This site asks a binder to solve two chemical problems at once: to cover exposed leucines on a helical surface, and to accommodate the acidic and basic side chains that surround them. Burying nonpolar surface generally pays, whereas taking water away from a charge costs energy unless a new partner replaces it. The target is a pentapeptide repeat-containing protein from Mariprofundus, and the binder is an antibody Fv.

Target sequence: MEDVTDNPLKKKICRLLQDGMVEEVNTLLAGRDVFSLAGANLRSANLQGLHANGIDFSNAYFRSANLKGLDMRSCTLEGASLHGAKIAGTYFPEELMPDEILLSVSHGTRLRYR

Starting antibody: VH: QVQLVQSGAEVKKPGSSVKVSCKASGGSIRKFIISWVRQAPGQGLEWMGWIYPRVSLTNYAQKFQGRVIITADESSNTAYMELNSLKSEDTAVYYCAKINTEPSPSGGRDGEGSFDIWGQGTMVTVSS VL: DIVLTQTPLSLPVSLGDQASISCRSSQSFLSRNYSRSLHWYLQKPGQSPKLLIYKVSNRASGVPDRFSGSGSGTDFTLKISRVEAEDLGVYFCSQLSEYNLYTFGAGTKLELK

Here is the predicted structure of the unmutated complex.
């Protein structure tokens, strides 16, 4: 049985994102409808250009990350934190109210779905 | 237009190794995820593994882990599959194939994730 | 491991017949999120496999509209509305696991009666 939480590709993808290799991640995830990066440490990562559709970012850390222009509407973001993240033009899942997003950016609180 | 051309047929003895080449044209192999798939005579397709040279990443099927080595040489635009400790059961046609990673208008994630371009196949015969 | 079970393994037809090929994915090894990564390939006699249908229902470039794919969950079907001689060969389904592992079905041989 494959263990979703012990996916060796997950660790490599996280490292590539931390290194700013977004195009390479887009290539590696081609053809997948969903991929789990739950709990990923993406602090200070520049994620511009990432095709984020279907990525599970539950409980991920985006402190000071660059999320400008990303379409995250089909991501899972519950429990993620955005402290100091750049979110200009970022599309968020409809479950997240604007006040919840702004609170996370300003204070680092974990995102809560309504 | 991307094409994959493979090396010629090989006859090998049990216990030896084989290294099959797959030369790409119409694009840089650095950008491709190249997969290897084999087919024993009269049987179905069996996925062996892939390489993404851009980031030096390989992924192998568990059955072949420890026996297969997939590499790429960007200067010759060629991928290689080496299979060690050959047995008669390894007699097969070996294919390289490119995974389609281009954006798709049908929606979902980027690329189809299918094998869109196939090499012509390389027959490897293992006999004593 | 994902197991893909194709039925039938052999499908004798006359030219002009409708044909239907089934591919069933094992549920114990699938995330439901990867069920939509099902592809169909045709291998004609003496040739390499060629992509026919990707992501369940999308025809690859140059594939005639007499081919259609459908399905969801664990059950997938390839249909040929009117079989032509060029359609003879072995049809394989394939699926991508969440660990980037590919699996093929055993194949369905479409052949003349």
């Amino acid at each position: 049985m494959e263990d979703v939480t012990d996916n060796p590709l997950k660790k490599k993808i996280c490292r590539l994102l931390q290194d700013g290799m977004v195009e390479e991640v887009n290539t590696l995830l081609a053809g997948r409808d969903v991929f789990s990066l739950a709990g990923a440490n993406l602090r200070s990562a520049n994620l511009q250009g990432l095709h984020a559709n279907g990525i599970d970012f539950s409980n991920a850390y985006f402190r000071s990350a660059n999320l400008k222009g990303l379409d995250m509407r089909s991501c899972t973001l519950e429990g993620a934190s955005l402290h100091g993240a750049k979110i200009a033009g970022t599309y968020f899942p409809e479950e997240l109210m604007p006040d919840e997003i702004l609170l996370s950016v300003s204070h680092g609180t974990r995102l809560r779905y309504r | 237009q991307v094409q994959l051309v493979q090396s010629g047929a090989e006859v090998k003895k049990p216990g030896s190794s084989v290294k099959v080449s797959c030369k790409a044209s119409g694009g840089s192999i650095r950008k491709f995820i190249i997969s290897w798939v084999r087919q024993a005579p009269g049987q179905g397709l069996e996925w062996m593994g892939w390489i993404y040279p851009r980031v030096s990443l390989t992924n192998y099927a568990q059955k072949f882990q420890g026996r297969v080595i997939i590499t790429a040489d960007e200067s010759s635009n060629t991928a290689y599959m080496e299979l060690n400790s050959l047995k008669s059961e390894d007699t097969a046609v070996y294919y390289c194939a490119k995974i389609n990673t281009e954006p798709s208008p049908s929606g979902g994630r980027d690329g189809e994730g299918s094998f869109d371009i196939w090499g012509q196949g390389t027959m490897v015969t293992v006999s004593s | 491991d994902i197991v893909l079970t194709q039925t039938p393994l052999s499908l004798p037809v006359s030219l002009g017949d409708q044909a239907s090929i089934s591919c069933r994915s094992s549920q114990s090894f699938l995330s439901r999120n990867y069920s939509r990564s099902l592809h169909w390939y045709l291998q004609k006699p003496g040739q390499s496999p060629k992509l026919l249908i990707y992501k369940v229902s999308n025809r690859a470039s140059g594939v005639p509209d007499r081919f259609s794919g459908s399905g969801s969950g664990t059950d997938f079907t390839l249909k040929i509305s009117r079989v032509e001689a060029e359609d003879l060969g072995v049809y394989f389904c394939s699926q991508l696991s969440e660990y980037n592992l590919y699996t093929f079905g055993a194949g369905t041989k479409l052949e003349l009666k």

All structures and effects on binding described here come from computation, and none has been tested in the laboratory. Antibody residues carry H: for the heavy chain or L: for the light chain and are numbered sequentially along each chain. Residues without a prefix belong to the target. Each trial makes one or more swaps in the reference, the best design so far, and is judged against it.

In the starting model, H:Ile33, H:Trp50, H:Tyr52 and H:Leu57 gather around the target's helical Leu28, while H:Arg54 pairs with Glu24. CDR-H3 meets the end of that helix and the backbone of Gly31, and the light chain faces the loop residues Arg32 and Asp33.

## Trial 1: L:Asn33 and L:Tyr99

L:Asn33Met + L:Tyr99Ala is predicted to be harmless but brings no gain. Both original residues only graze the target. The methionine settles against Val34, as does its neighbor L:Tyr34, while the alanine gives up the tyrosine's faint contacts with Glu2, Asn7 and Arg32. A small gain may offset a small loss, or neither swap may matter much. The starting design remains the reference.

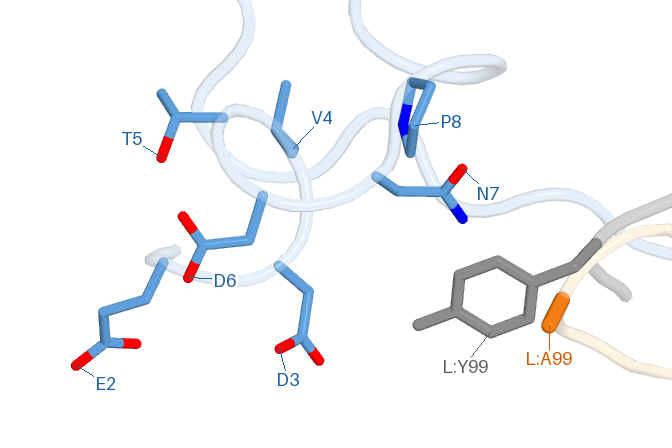
L:Tyr99Ala beside the target stretch from Glu2 to Pro8, with the old side chain in gray, the new one in orange and target residues in blue. Only one of the repeated predictions is pictured each time, with dashes for its possible hydrogen bonds; the text follows the consensus of the predictions, so the two can differ.

## Trial 2: H:Leu57

With H:Leu57Pro, the antibody is predicted to bind more weakly. The leucine in CDR-H2 lies against Lys12 and Leu28, whereas proline reaches only Lys12. Elsewhere, H:Arg109 loses its hydrogen bond to the backbone of His51. Poorer coverage of Leu28 is a plausible cause, and the proline ring may also constrain the loop awkwardly. The leucine stays.

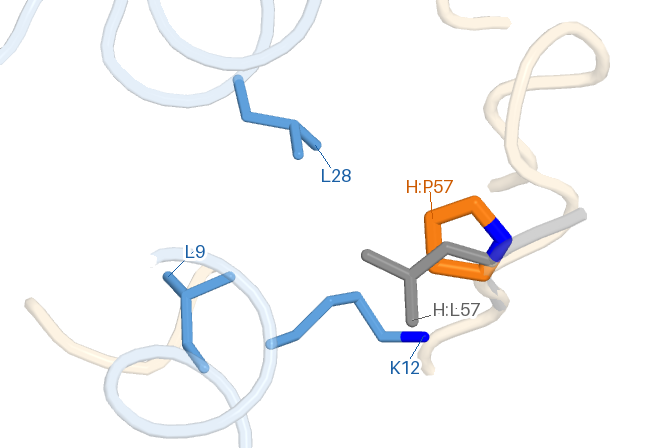
H:Leu57Pro with target Leu9, Lys12 and Leu28.

## Trial 3: H:Arg54 and L:Arg36

H:Arg54Lys + L:Arg36Lys comes out ahead in the prediction and becomes the reference. In CDR-H2, H:Lys54 preserves the arginine's packing and salt bridge with Glu24. In CDR-L1, L:Arg36 rests against Asp33, while L:Lys36 hydrogen-bonds to it through its own backbone. Meanwhile, H:Arg109 loses its packing against Leu29 and its bond to the His51 backbone.

Lysine keeps the positive charge but replaces a broad guanidinium group with a compact amine, which may let CDR-L1 fit better around Asp33. Because the swaps arrive together, neither can be given the credit alone.

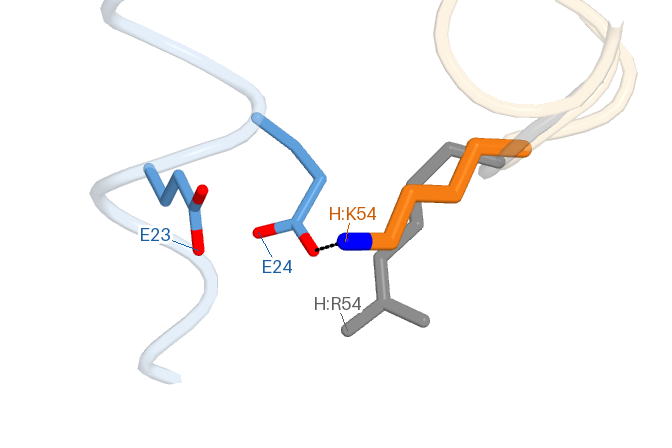
H:Arg54Lys with target Glu23 and Glu24.

## Trial 4: H:Glu112

H:Glu112Tyr is computed to be unfavorable. Both side chains make only glancing contact with Gly31 from CDR-H3, so the aromatic ring finds no new surface to cover. A hydrogen bond appears between the L:Ser97 backbone and Arg32, and the contacts offer no clear explanation for the setback. The swap is dropped.

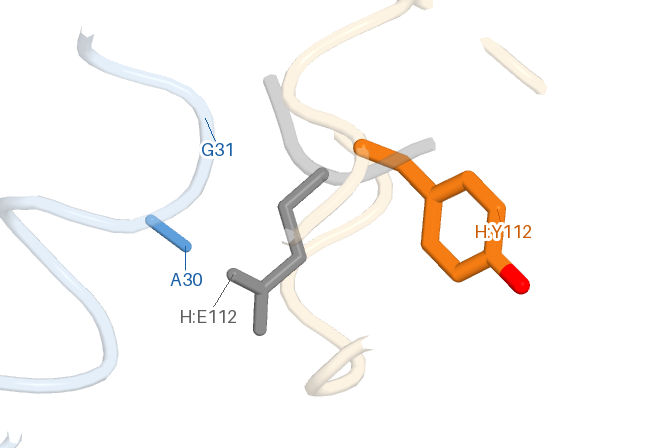
H:Glu112Tyr near target Ala30 and Gly31.

## Trial 5: H:Thr101 and L:Tyr99

By the model, H:Thr101His + L:Tyr99Thr is less likely to bind than the reference. H:Thr101 in CDR-H3 touches Thr27 and Ala30 at the end of the helix, but histidine keeps only Thr27. In CDR-L3, threonine retains the contact with Asn7 that the tyrosine makes in this reference.

New contacts of H:Trp50 with Leu9 and H:Pro103 with His51 do not make up the difference. The imidazole may fit the helix end less well than a small branched side chain, though the light-chain swap could also contribute. Neither is kept.

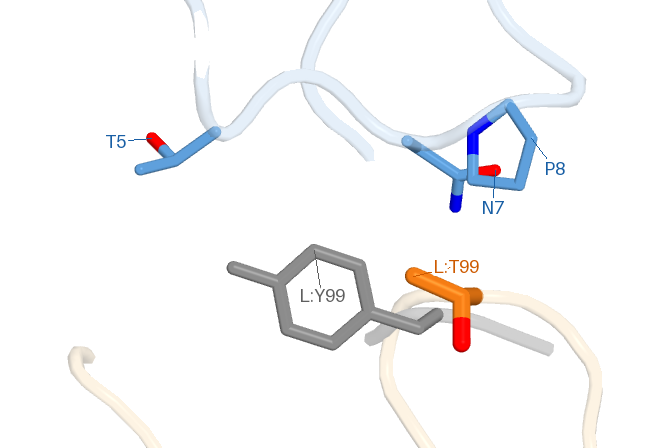
L:Tyr99Thr with target Thr5, Asn7 and Pro8.

## Trial 6: L:Ser37

L:Ser37Arg is predicted to be harmful. The serine in CDR-L1 uses its backbone to hydrogen-bond with Asp33. Arginine trades that bond for a salt bridge to the same residue and lies against both Arg32 and Asp33.

A new salt bridge need not be a net gain. Both partners must shed some water, and here the added positive charge also sits beside the target's Arg32. Those costs may outweigh the attraction, and the serine is retained.

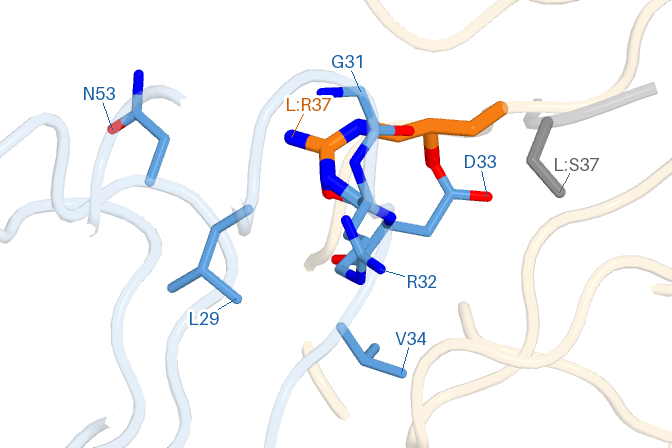
L:Ser37Arg among target residues including Gly31, Arg32, Asp33 and Val34.

## Trial 7: L:Ser37 again

L:Ser37Val leaves predicted binding about the same. Valine rests against Asp33, the backbone hydrogen bonds from L:Ser37 and L:Lys36 to that residue disappear, and H:Trp50 picks up Leu9. Added packing may balance the lost bonds. Since valine also loses the serine's bond, the arginine's penalty more likely reflects its size or charge. The reference is unchanged.

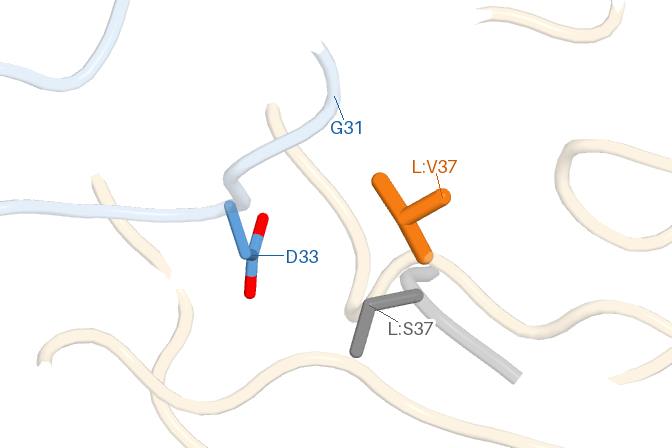
L:Ser37Val with target Gly31 and Asp33.

## Trial 8: H:Tyr52 and H:Thr101

H:Tyr52Phe + H:Thr101Asp falls far behind in the prediction, and the antibody docks in a different orientation. In the reference, H:Tyr52 spans Glu24, Thr27 and Leu28. The phenylalanine instead meets Lys12 and Leu16, while the aspartate abandons the threonine's place at Thr27 and Ala30 for a salt bridge with Lys12.

Removing the tyrosine hydroxyl, placing a negative charge at the helix end, or both may destabilize the original arrangement. The new contacts belong to a poorer predicted fit overall, and both swaps are discarded.

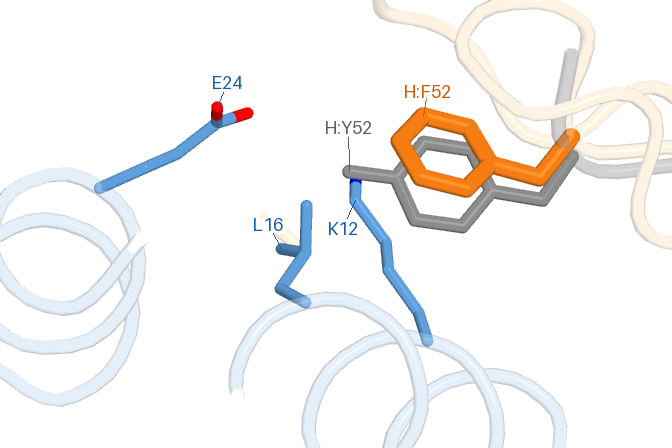
H:Tyr52Phe with target Lys12, Leu16 and Glu24, the old binder superimposed on the new pose.

## Trial 9: H:Trp50

H:Trp50Thr is computed to be strongly unfavorable. The tryptophan in CDR-H2 presses against Leu28, and without it the model cannot place the antibody reliably, so there are no new contacts to interpret. The broad indole probably both covers hydrophobic surface and supports neighboring loops, jobs for which threonine is too small. Tryptophan stays.

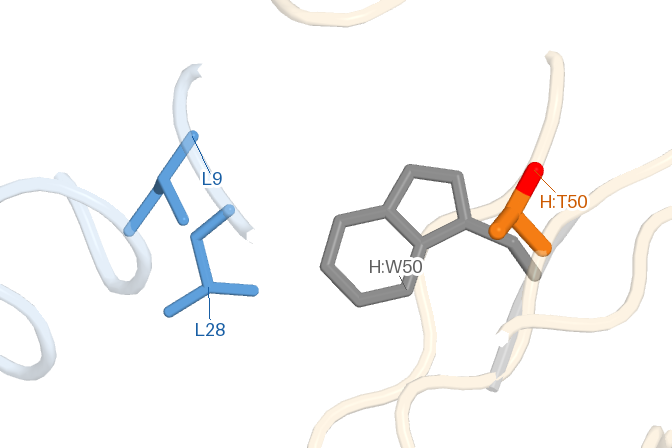
H:Trp50Thr with target Leu9 and Leu28.

## Trial 10: L:Asn100

The L:Asn100Leu variant is predicted to bind more tightly and becomes the reference. The asparagine in CDR-L3 touches Leu9 and Arg32 and hydrogen-bonds to the latter. Leucine gives up that bond and nestles among Leu9, Leu29 and Phe35.

The two side chains are similar in size, so the likely benefit is chemical: a hydrocarbon suits this nonpolar patch better than an amide. Changes elsewhere may help too, as L:Glu98 forms a salt bridge with Lys10, L:Tyr99 hydrogen-bonds to Glu2, and H:Glu112 closes against Gly31.

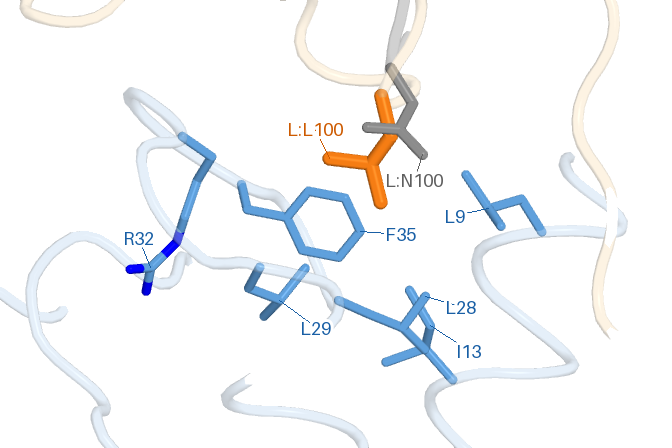
L:Asn100Leu with target Leu9, Ile13, Leu28, Leu29, Arg32 and Phe35.

## Trial 11: H:Thr101 and L:Ser37

Weaker binding is predicted for H:Thr101Asn + L:Ser37Arg. Asparagine, like histidine earlier, holds Thr27 but loses Ala30. L:Ser37 now bonds to Asp33 through both backbone and side chain, and arginine exchanges these bonds for contact with Gly31 and Arg32, although L:Lys36 gains packing against Asp33.

The arginine is already computed to be unfavorable alone in trial 6, so this result cannot establish that the asparagine is harmful. The pair is not carried forward.

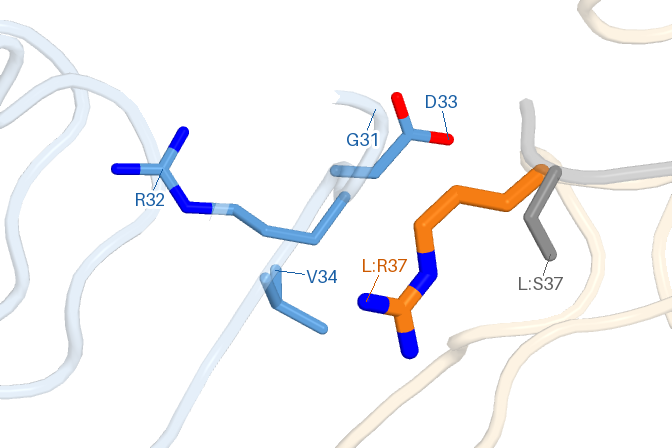
L:Ser37Arg beside target Gly31, Arg32, Asp33 and Val34.

## Trial 12: H:Gly113 and L:Tyr99

H:Gly113Leu + L:Tyr99Arg makes the antibody much less likely to bind, by the model. The glycine in CDR-H3 only skims Ala30 and Gly31, whereas leucine pushes against Ala30 and Arg32. In CDR-L3, arginine replaces the tyrosine's hydrogen bond to Glu2 with a salt bridge, keeps Asn7 and loses Lys10.

The antibody shifts on the target, gaining contacts such as H:Val55 with Met21, but H:Thr101 loses Ala30 and H:Glu112 loses Ala30 and Gly31. Bulk in place of glycine may pry CDR-H3 from its seat, though the two swaps cannot be separated. The reference stands.

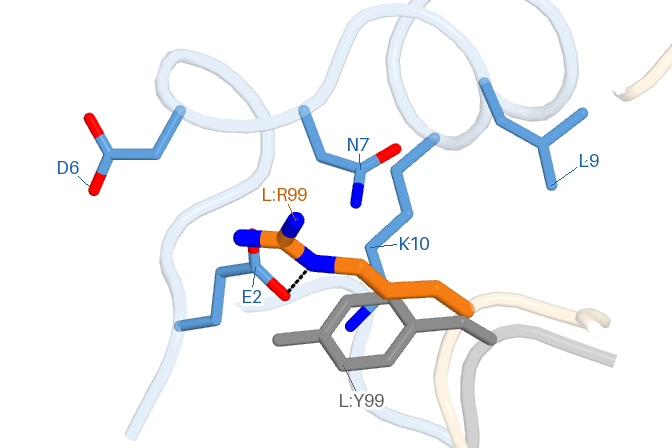
L:Tyr99Arg with target Glu2, Asp6, Asn7, Leu9 and Lys10.

## Trial 13: H:Pro103 and L:Leu96

H:Pro103Gln + L:Leu96Tyr is predicted to be very harmful. Glutamine maintains the proline's contact with His51. Tyrosine maintains the leucine's contact with Arg32 and adds hydrogen bonds to the backbone of Gly31 and Arg32, but L:Ser37 loses its backbone bond to Asp33.

The larger ring may disturb how this target loop meets the light chain, or removing proline may loosen CDR-H3. The contacts alone do not account for so large a drop, and neither swap is kept.

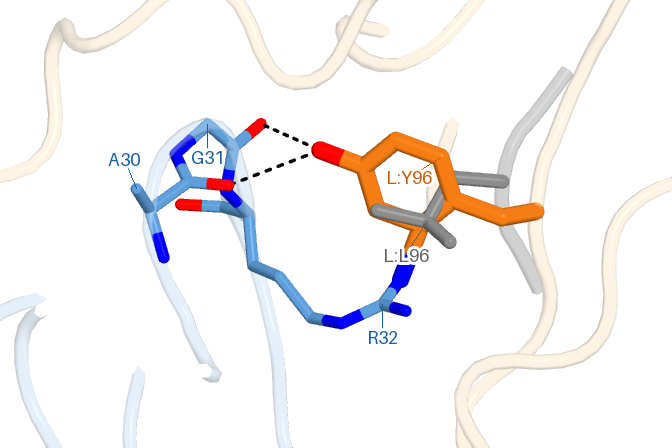
L:Leu96Tyr with target Ala30, Gly31 and Arg32.

## Trial 14: H:Ile33

H:Ile33Tyr comes out far behind in the prediction. Locally the CDR-H1 swap looks attractive, because tyrosine still touches Thr27 and Leu28 and adds a hydrogen bond to the Leu28 backbone. Across the interface, however, L:Glu98 loses its salt bridge with Lys10, and L:Tyr99 no longer lies against Glu2 and Asn7. Extra bulk at the center may prevent the edge from closing, so a swap is best read across the whole interface. Isoleucine remains.

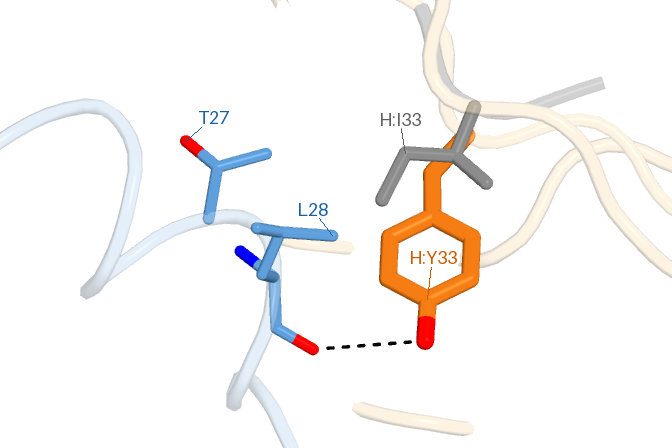
H:Ile33Tyr with target Thr27 and Leu28.

## Trial 15: L:Gln27

L:Gln27His is computed to be neutral. Neither residue at this CDR-L1 position makes lasting contact with the target, which probably explains the indifference. L:Lys36 gains contact with Asp33 and L:Lys55 with Gly31, without evident benefit. The reference keeps its glutamine.

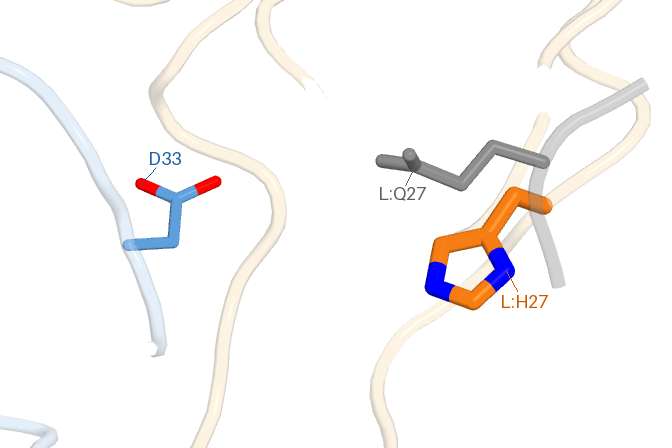
L:Gln27His shown with target Asp33.

## Trial 16: L:Leu96

L:Leu96Ile finishes level with the reference in the prediction. Isoleucine sits against Arg32 as leucine does, consistent with their equal size and nonpolar character. L:Leu100 also reaches the target's Arg32, and the antibody's own L:Arg32 forms a salt bridge with Glu95, but no net advantage emerges. The swap is not adopted.

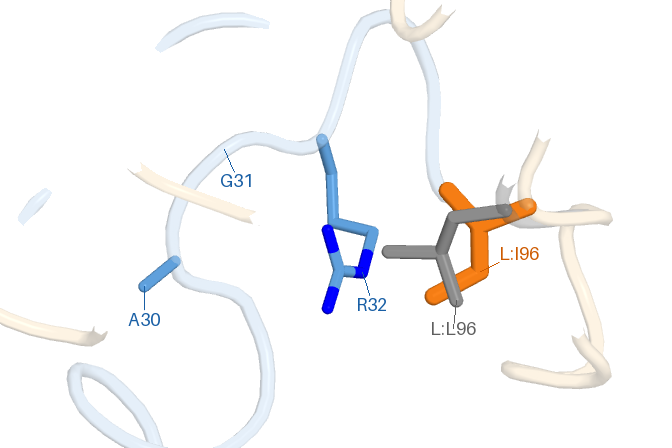
L:Leu96Ile with target Ala30, Gly31 and Arg32.

## The final design

The best design carries H:Arg54Lys + L:Arg36Lys + L:Asn100Leu. It comes out far ahead of the starting antibody in the prediction, and its interface is modeled with confidence.

Final antibody: VH: QVQLVQSGAEVKKPGSSVKVSCKASGGSIRKFIISWVRQAPGQGLEWMGWIYPKVSLTNYAQKFQGRVIITADESSNTAYMELNSLKSEDTAVYYCAKINTEPSPSGGRDGEGSFDIWGQGTMVTVSS VL: DIVLTQTPLSLPVSLGDQASISCRSSQSFLSRNYSKSLHWYLQKPGQSPKLLIYKVSNRASGVPDRFSGSGSGTDFTLKISRVEAEDLGVYFCSQLSEYLLYTFGAGTKLELK

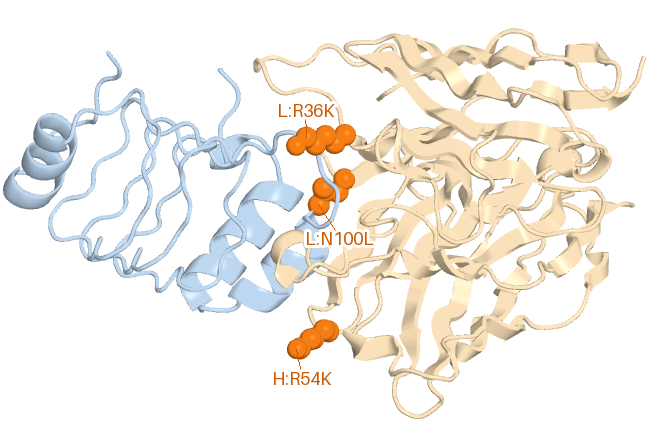
The whole final complex, with the target in pale blue, the binder in pale orange and the side chains that differ from the start as orange spheres.

## What this target wants

The predictions favor a closely fitted hydrophobic center. H:Ile33, H:Trp50, H:Tyr52 and H:Leu57 surround Leu28, and single swaps support keeping the compact branched H:Ile33, the large aromatic H:Trp50 and the aliphatic reach of H:Leu57. The clearest individual gain comes from L:Leu100, which extends nonpolar contact to Leu29 and Phe35 alongside Leu9.

Around that center, they favor matched polar partners: H:Lys54 at Glu24, L:Glu98 at Lys10, L:Tyr99 at Glu2, and hydrogen bonds from L:Ser35, L:Lys36 and L:Ser37 to Asp33. The two lysines are supported only as a pair. Valine can stand in for L:Ser37, and isoleucine for L:Leu96. Near Ala30 and Gly31, the favored residues remain H:Glu112 and the small H:Thr101 and H:Gly113, although the last two are changed only alongside other swaps.

The predictions argue against shrinking H:Trp50, replacing H:Leu57 with proline, putting tyrosine in place of H:Ile33 or H:Glu112, and bringing arginine next to Arg32 in place of L:Ser37. Several variants gain a hydrogen bond or salt bridge and still fall behind, so an added polar contact is no reason by itself to expect tighter binding.